Client: The target is the TF-B3 domain-containing protein from Liquidambar formosana, with the sequence: MAAFDLNSYPWAIRKQLTASDVNGSSRLLLPTESVEDHVLTYFDQLRIAEIESKRGARVVVRDVDTNSEHHLTFKRWPSTNSYVLINNWKHDFVRRKNLRQGDEILLLWNRSESAFYFSALLHHAAAI

The starting design is a 64-residue minibinder: DEEEDLKALASYKKNLARLKKKYASGGLSKKERQAVKKQIKLTIPDIAASKESIKDIREAKREQ

Folding the sequences together gives this model.
């Protein structure tokens, strides 16, 4: 595989981490419109049913910064129409990468591998 | 875990109450009032997300 170039990659989802993304429970809240436009448009009916189920859908999240593979759960919270990555988010990303409030993360759904690609911009702007 | 979410939720509610009291005080400059208002806006989604996370954890426990 050629060297991965973050600037040439079509990162469809960008989020600045909030307090609740890095504290409390193991979950990342995703921007709803970005998920609907850039992830769910590629899901078949079975996969949609899984993310809307109480259990959610198991997904692979590949951290391109460390070339590592992690297993999380992708789920819809219906009362707020929110999408989350849960189970192992805190252990595998927040703690492992020392992610903090204000850090920017990038996500892309890779259709051919049926996986999320992840990168974090660890040199966040200082909290102002 | 549910206990960590409950602690975080309590902390966010306490901080929101503090920020609302500060915003209502008469001693802030225009810049300070705007900064506090922004902090209030950022805290409300954290409260909502924590409540949803607690609900989700409780639902998962019922399925076991």
């Amino acid at each position: 595989m050629a060297a991965f170039d973050l600037n040439s990659y079509p990162w469809a989802i960008r989020k600045q981490l909030t307090a609740s993304d890095v504290n409390g429970s193991s979950r990342l809240l995703l921007p709803t419109e970005s998920v609907e436009d850039h992830v769910l448009t590629y899901f078949d009916q079975l996969r949609i049913a899984e993310i809307e189920s109480k259990r959610g859908a198991r997904v692979v999240v590949r951290d391109v910064d460390t070339n590592s593979e992690h297993h999380l759960t992708f789920k819809r919270w219906p009362s707020t129409n929110s999408y989350v990555l849960i189970n192992n988010w805190k252990h595998d990303f927040v703690r492992r990468k020392n992610l903090r409030q204000g850090d920017e993360i990038l996500l892309l759904w890779n259709r051919s591998e049926s996986a999320f690609y992840f990168s974090a911009l660890l040199h966040h702007a200082a909290a102002i | 875990d549910e206990e960590e979410d409950l602690k975080a939720l309590a902390s966010y509610k306490k901080n929101l109450a503090r920020l609302k009291k500060k915003y209502a005080s008469g001693g802030l400059s225009k810049k300070e009032r705007q900064a506090v208002k922004k902090q209030i806006k950022l805290t409300i989604p954290d409260i909502a997300a924590s409540k949803e996370s607690i609900k989700d954890i409780r639902e998962a426990k019922r399925e076991q």

Consultant: Every structure and outcome here is computed rather than measured, so any statement about binding is a prediction resting on the score of a modeled interface.

Client: The first round makes the replacements E52F and D56W in the binder's second helix. What happens?

Consultant: The variant is inferior by the score, so the starting design remains the baseline. Neither has a reliable placement on the target, which leaves no contacts to explain the difference. Trading these acids for large aromatic rings is not enough to settle the binder.

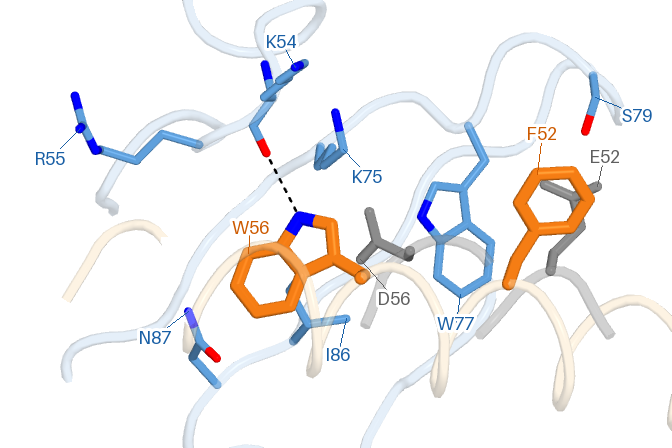
Binder replacements E52F and D56W near target K75, W77 and S79, with old side chains gray, new ones orange and target residues blue. Here and below, any dashes link polar atoms that lie close in one sampled model; the discussion ignores those that don't recur across predictions.

Client: What about A8F in the first helix, with E63D in the terminal loop?

Consultant: That pair is predicted to be beneficial and becomes the baseline. The binder now takes a defined position, with F8 resting against target N23 and G24, and D63 forming a salt bridge to target K54. Glycine has no side chain, so it may leave a flat patch that a phenyl ring covers better than alanine can. Either replacement could account for the gain.

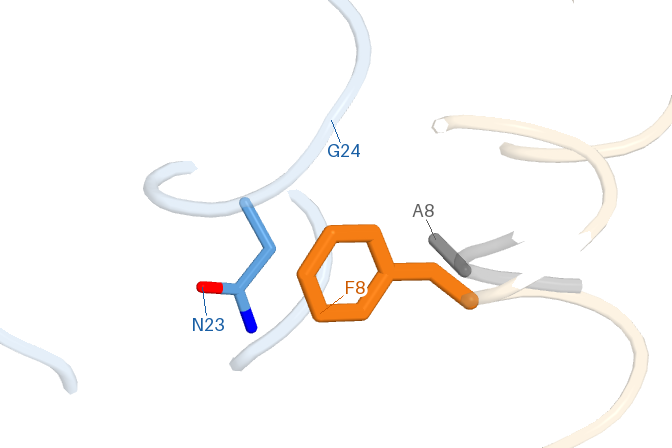
A8F beside target N23 and G24.

Client: How do F8Q and I57M fare?

Consultant: They are far inferior by the score, and the baseline stands. F8 lies on target N23 and G24, while I57, in the second helix, only grazes target S25. The variant has no dependable pose. Swapping a flat ring for a flexible polar amide is a plausible cause, though the methionine may contribute.

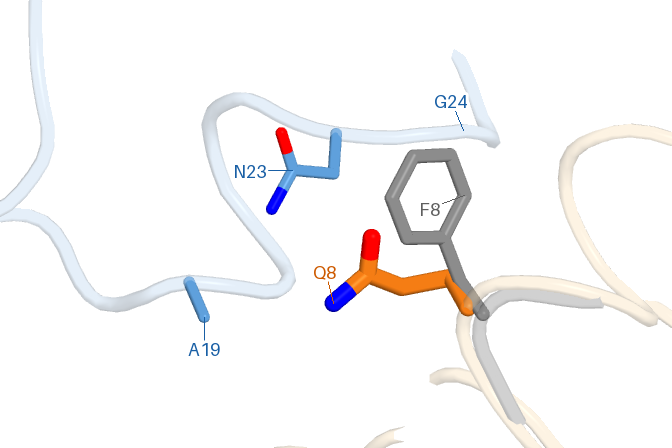
F8Q near target A19, N23 and G24, with the variant laid onto the earlier pose.

Client: Next come A49M and I57N, both in the second helix.

Consultant: The prediction is strongly deleterious, so neither is kept. Binder A49 lightly brushes target S20, R27, L29 and W77, and I57 skims target S25. After the change, the model cannot place the binder with confidence. An alanine with those neighbors may have little room to grow into methionine, and asparagine also suits a helix less well than isoleucine.

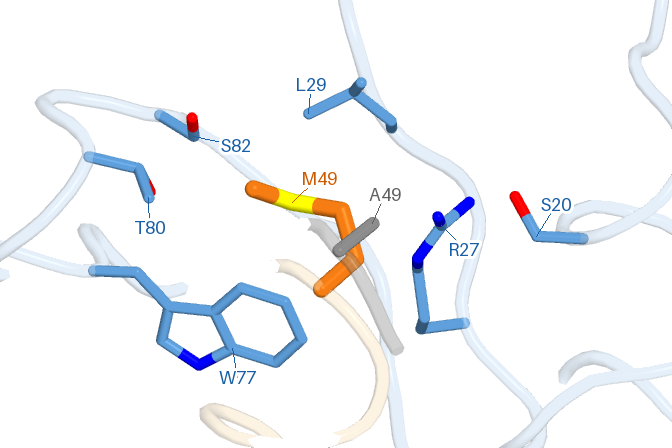
A49M among target S20, R27, L29 and W77.

Client: And D5N with F8I, in the first helix?

Consultant: This variant is inferior by the score and is set aside. In the baseline, D5 sits against target S25 and hydrogen bonds to both its side chain and its backbone, while F8 covers target N23 and G24. The variant's placement is uncertain. Asparagine keeps aspartate's shape but lacks its charge, and isoleucine is hydrophobic without being flat, so either could loosen the hold on this loop.

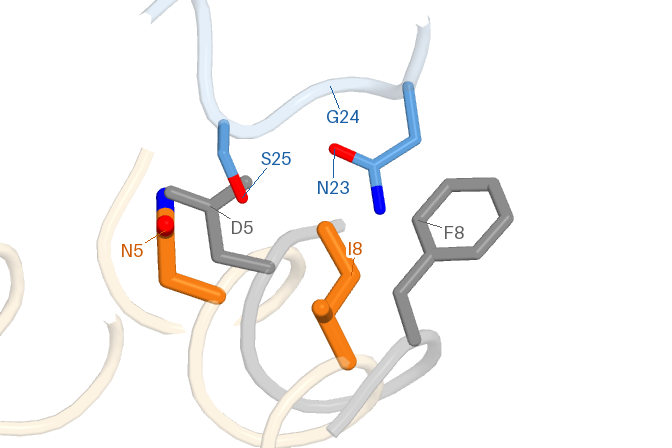
D5N and F8I near target N23, G24 and S25.

Client: What do D46R and A49W do in the second helix?

Consultant: They are predicted to be deleterious, leaving the baseline as it is. Binder D46 hydrogen bonds to target T18 and S20, including the backbone of S20, an arrangement well suited to a short carboxylate. Arginine is long, positive and a donor instead of an acceptor, while tryptophan puts a bulky ring where A49 just reaches the target. Either mismatch could explain why no clear pose survives.

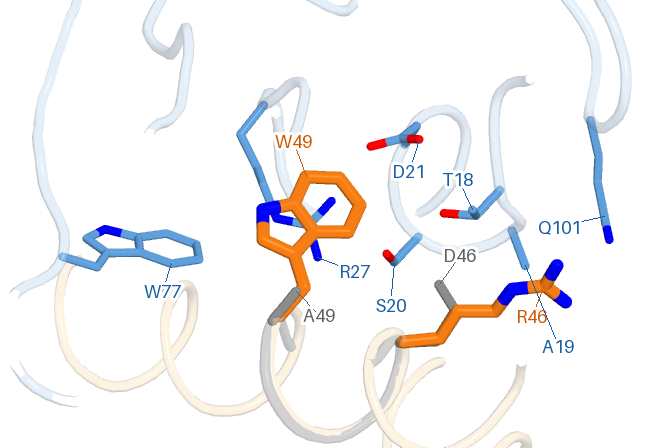
D46R and A49W near target T18, S20, R27 and W77, with the variant overlaid on the earlier pose.

Client: Suppose D5N is paired with A49P.

Consultant: The score marks that as far inferior, and it is dropped. With no reliable pose, neither the bonds from D5 to target S25 nor the light contacts of A49 can be traced. Proline lacks the backbone hydrogen that a helix needs and may distort the second helix. That could be why this round falls further than the other containing D5N, although the proline is not tested alone.

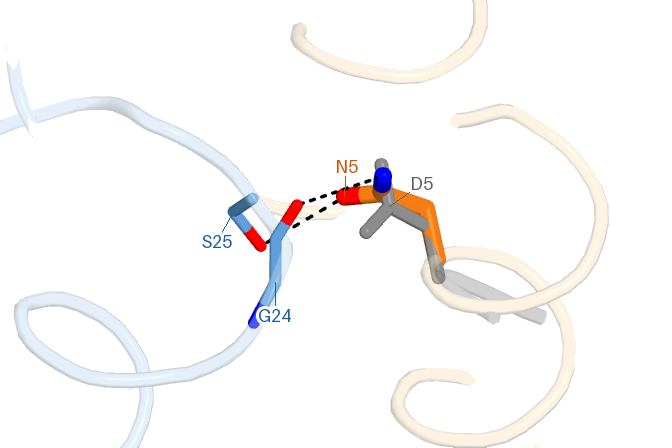
D5N beside target G24 and S25.

Client: The next round has E2D in the first helix and A60M in the second.

Consultant: It is superior by the score, and both replacements enter the baseline. Position 2 has no consistent contact with the target as either acid. A60 has none either, but M60 reaches target K54. Methionine can lie along the hydrocarbon part of a lysine, so that added packing is a reasonable explanation, though an indirect effect of E2D remains possible.

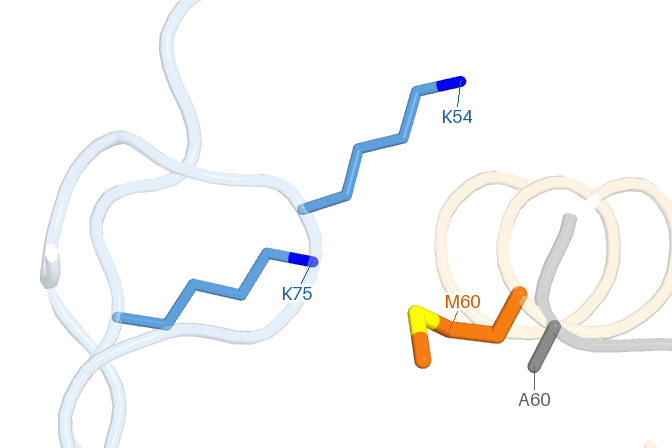
A60M near target K54 and K75.

Client: What comes of F8K with S53R?

Consultant: A strongly deleterious prediction, so the baseline holds. Binder S53, in the second helix, hydrogen bonds to target R27 and nestles against target W77. Arginine there would bring bulk and positive charge next to another arginine, while lysine at position 8 gives up the ring on target N23 and G24. The binder loses its defined position, perhaps for both reasons.

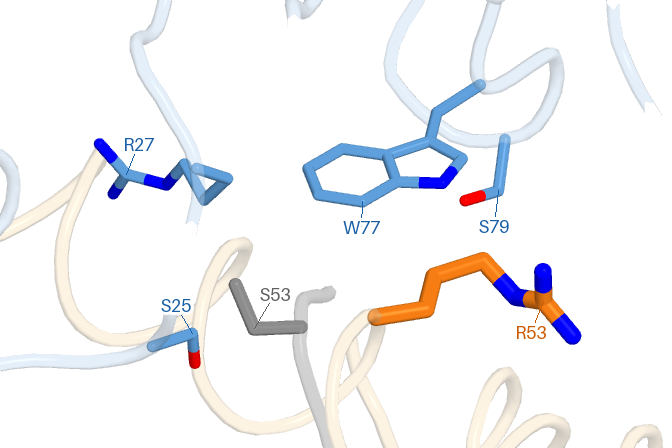
S53R near target S25, R27, W77 and S79.

Client: How about D46W and D56H?

Consultant: By the score they are far inferior, and neither carries forward. Both remove an acid that has a partner: D46 bonds to target T18 and S20 while resting on A19, and D56 forms a salt bridge with target K75. Tryptophan cannot accept hydrogen bonds as aspartate does, and histidine offers lysine no negative charge. The resulting model has no trustworthy pose.

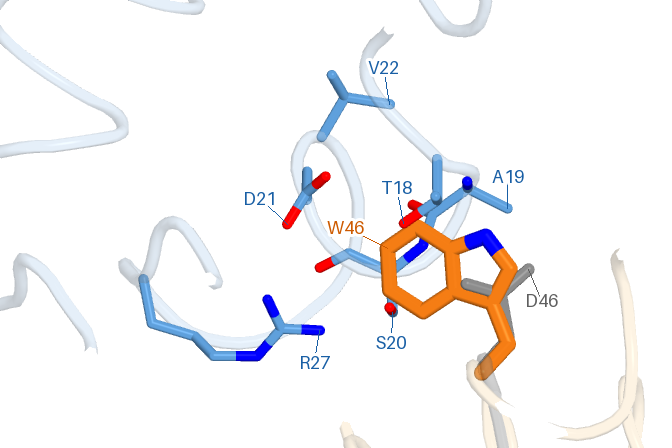
D46W near target T18, A19 and S20, with the variant placed on the earlier pose.

Client: Then D46I with S53T?

Consultant: That combination is predicted to be strongly deleterious and is discarded. The bonds from D46 to target T18 and S20, and from S53 to target R27, give way to an unresolved placement. Isoleucine has no polar group to offer. Threonine keeps serine's hydroxyl, but its extra methyl might crowd target W77; this pair cannot show whether it is tolerated alone.

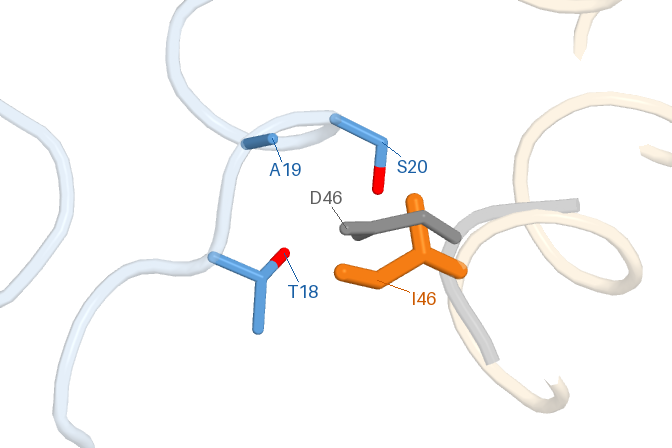
D46I near target T18, A19 and S20, with the variant laid onto the earlier pose.

Client: What is the outcome for F8Y and S53I?

Consultant: Far inferior by the score, with the baseline unchanged. Tyrosine preserves the ring that F8 lays on target N23 and G24, adding only a hydroxyl. Isoleucine removes the hydroxyl that S53 offers target R27 and adds bulk beside target W77. I suspect position 53 more for the loss of a clear pose, but tyrosine is not cleared.

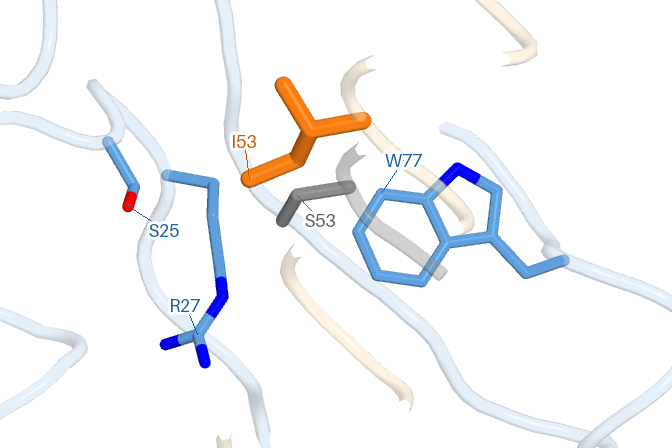
S53I near target S25, R27 and W77.

Client: E52A and I57V both shorten side chains in the second helix. How does that go?

Consultant: The pair is predicted to be strongly deleterious and is not retained. Binder E52 lies along target W77 and hydrogen bonds to target S79, whereas I57 has only its glancing contact with target S25. The variant cannot be placed reliably. Alanine loses both the glutamate's reach and its acceptor group, which seems the larger sacrifice, although every variant altering I57 also fares badly.

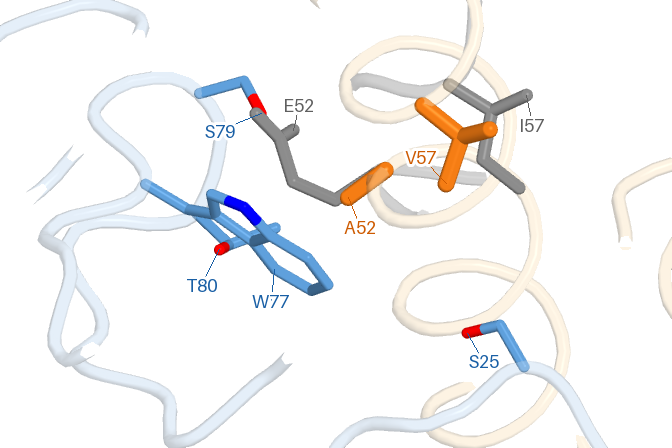
E52A and I57V near target S25, W77, S79 and T80.

Client: And E4N together with D46L?

Consultant: The score rates them far inferior, so the baseline stays. E4, in the binder's first helix, touches target G24 and forms a salt bridge with target K90, which a neutral asparagine cannot do. Leucine roughly matches the shape of D46 but cannot hydrogen bond to target T18 or S20. No convincing pose remains, consistent with polar chemistry mattering at one or both sites.

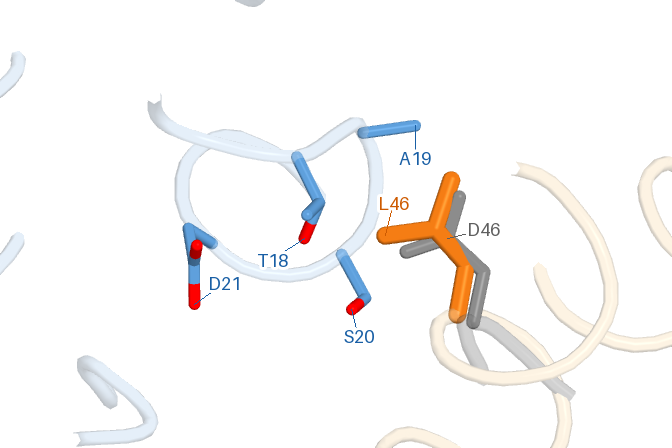
D46L near target T18, A19, S20 and D21, with the variant overlaid on the earlier pose.

Client: What about L42T and S50T in the second helix?

Consultant: These are predicted to be beneficial, and they make the new baseline. Position 42 has no lasting target contact before or after. S50 only brushes target S20, but T50 hydrogen bonds to target R27. That arginine also gains a salt bridge from binder D5 and packing from binder S53. Both helices now engage it, which may explain the gain, though neither replacement is isolated.

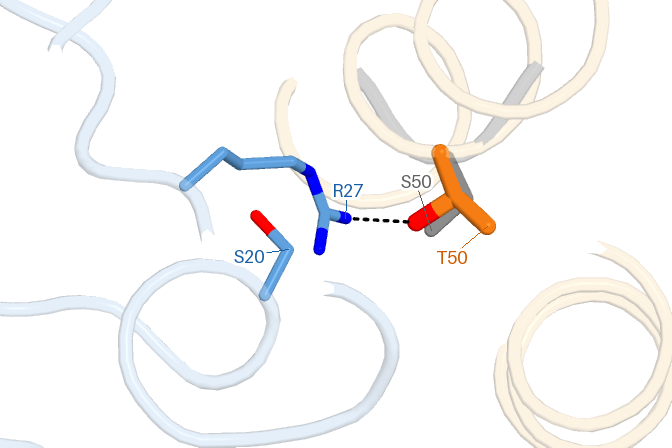
S50T near target S20 and R27.

Client: Now D1S at the binder's N-terminus, with P45I in the second helix.

Consultant: The variant is superior by the score and takes over as the baseline. D1 only grazes target S25, whereas S1 hydrogen bonds to it through the backbone. P45 has no regular contact, and I45 just reaches target L29. Elsewhere, binder Y12 gains a hydrogen bond to the backbone of target S20 and binder T42 settles on target T18, while T50 loses its bond to target R27. Removing a proline may let the helix seat differently, but the credit belongs to the pair.

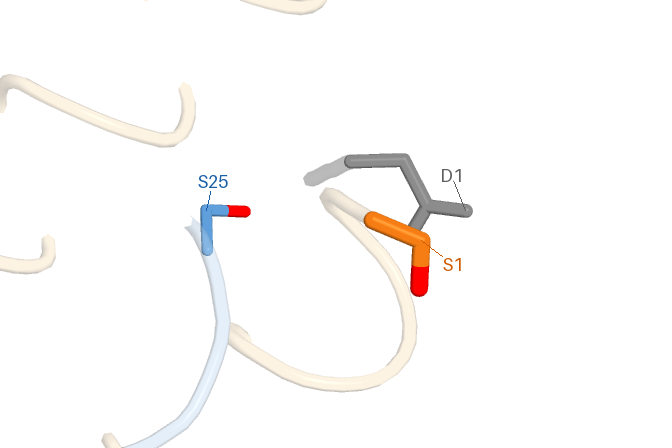
D1S beside target S25.

Client: How do D46E and D56G turn out?

Consultant: They are predicted to be strongly deleterious, so the baseline is kept. Glutamate retains the charge of D46, but its extra length may misalign the bonds to target T18 and S20. Glycine gives up D56's salt bridge with target K75 and its packing on target W77, and tends to destabilize helices. The pose becomes uncertain, and the glycine alone could be responsible.

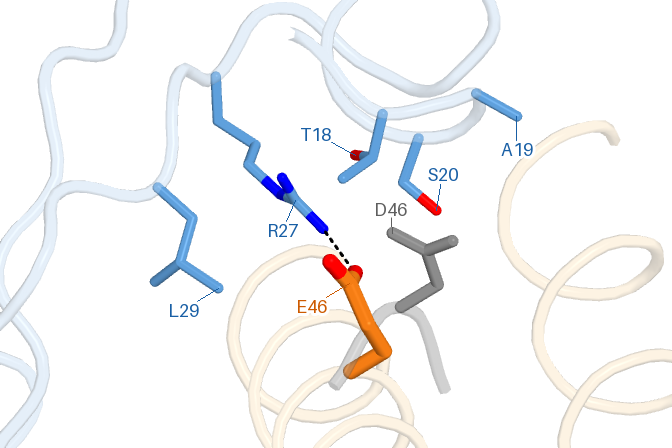
D46E near target T18, A19, S20 and R27.

Client: And D46Y with T50Q?

Consultant: That round is far inferior by the score and is not adopted. Tyrosine puts a large ring where D46 fits closely against target T18, A19 and S20, and glutamine lengthens a side chain that now only skims target S20. The binder again has no settled placement, most plausibly because the aspartate's hydrogen bonds are gone.

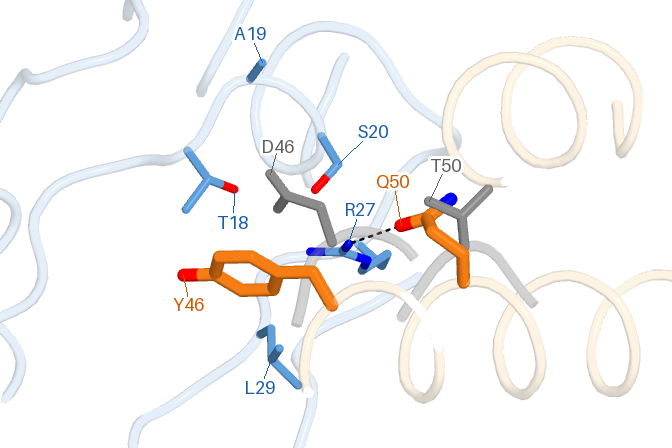
D46Y and T50Q near target T18, S20, R27 and L29.

Client: Which design is best overall?

Consultant: The one carrying D1S, E2D, A8F, L42T, P45I, S50T, A60M and E63D. It is far superior to the start by the score, and its predicted interface is confident. Its sequence is: SDEEDLKFLASYKKNLARLKKKYASGGLSKKERQAVKKQIKTTIIDIAATKESIKDIREMKRDQ

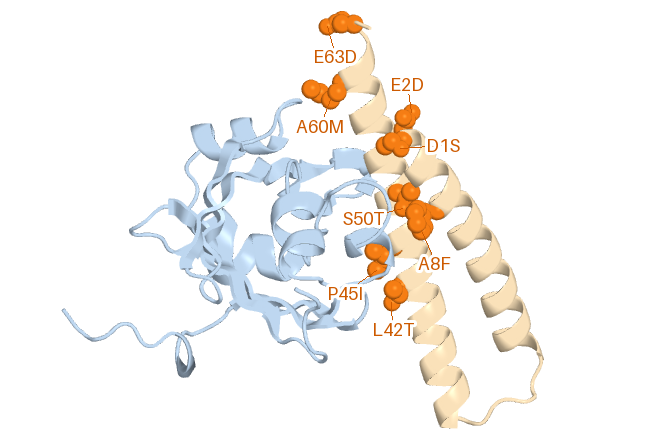
The final complex, with the target pale blue, the binder pale orange and side chains that differ from the start as orange spheres.

Client: So what does this target want from a binder?

Consultant: The predictions favor two helices with mostly acidic or polar contact residues. On the first, they favor the flat ring of F8 over target N23 and G24, E4 against target G24, and the carboxylate of D5 serving target S25 and R27. Binder Y12 packs on target A19 and S20 and bonds to the latter's backbone, while S1 adds a backbone bond to target S25.

On the second helix, they favor a short acid, D46, for target T18 and S20, with T42 also resting on target T18. Binder E52, S53 and D56 gather around target W77, with an acceptor for target S79, a small hydroxyl for target R27 and a negative charge for target K75, respectively. M60 and D63 arrive in improving rounds, but their contacts with target K54 are not among those that define the final interface.

The predictions argue against replacing F8 or D46, enlarging S53, putting bulk or proline at position 49, and stripping the acids from positions 5, 52 and 56. Because the replacements all come in pairs, these preferences are inferences, best supported where different variants agree, as at binder positions 8, 46 and 53.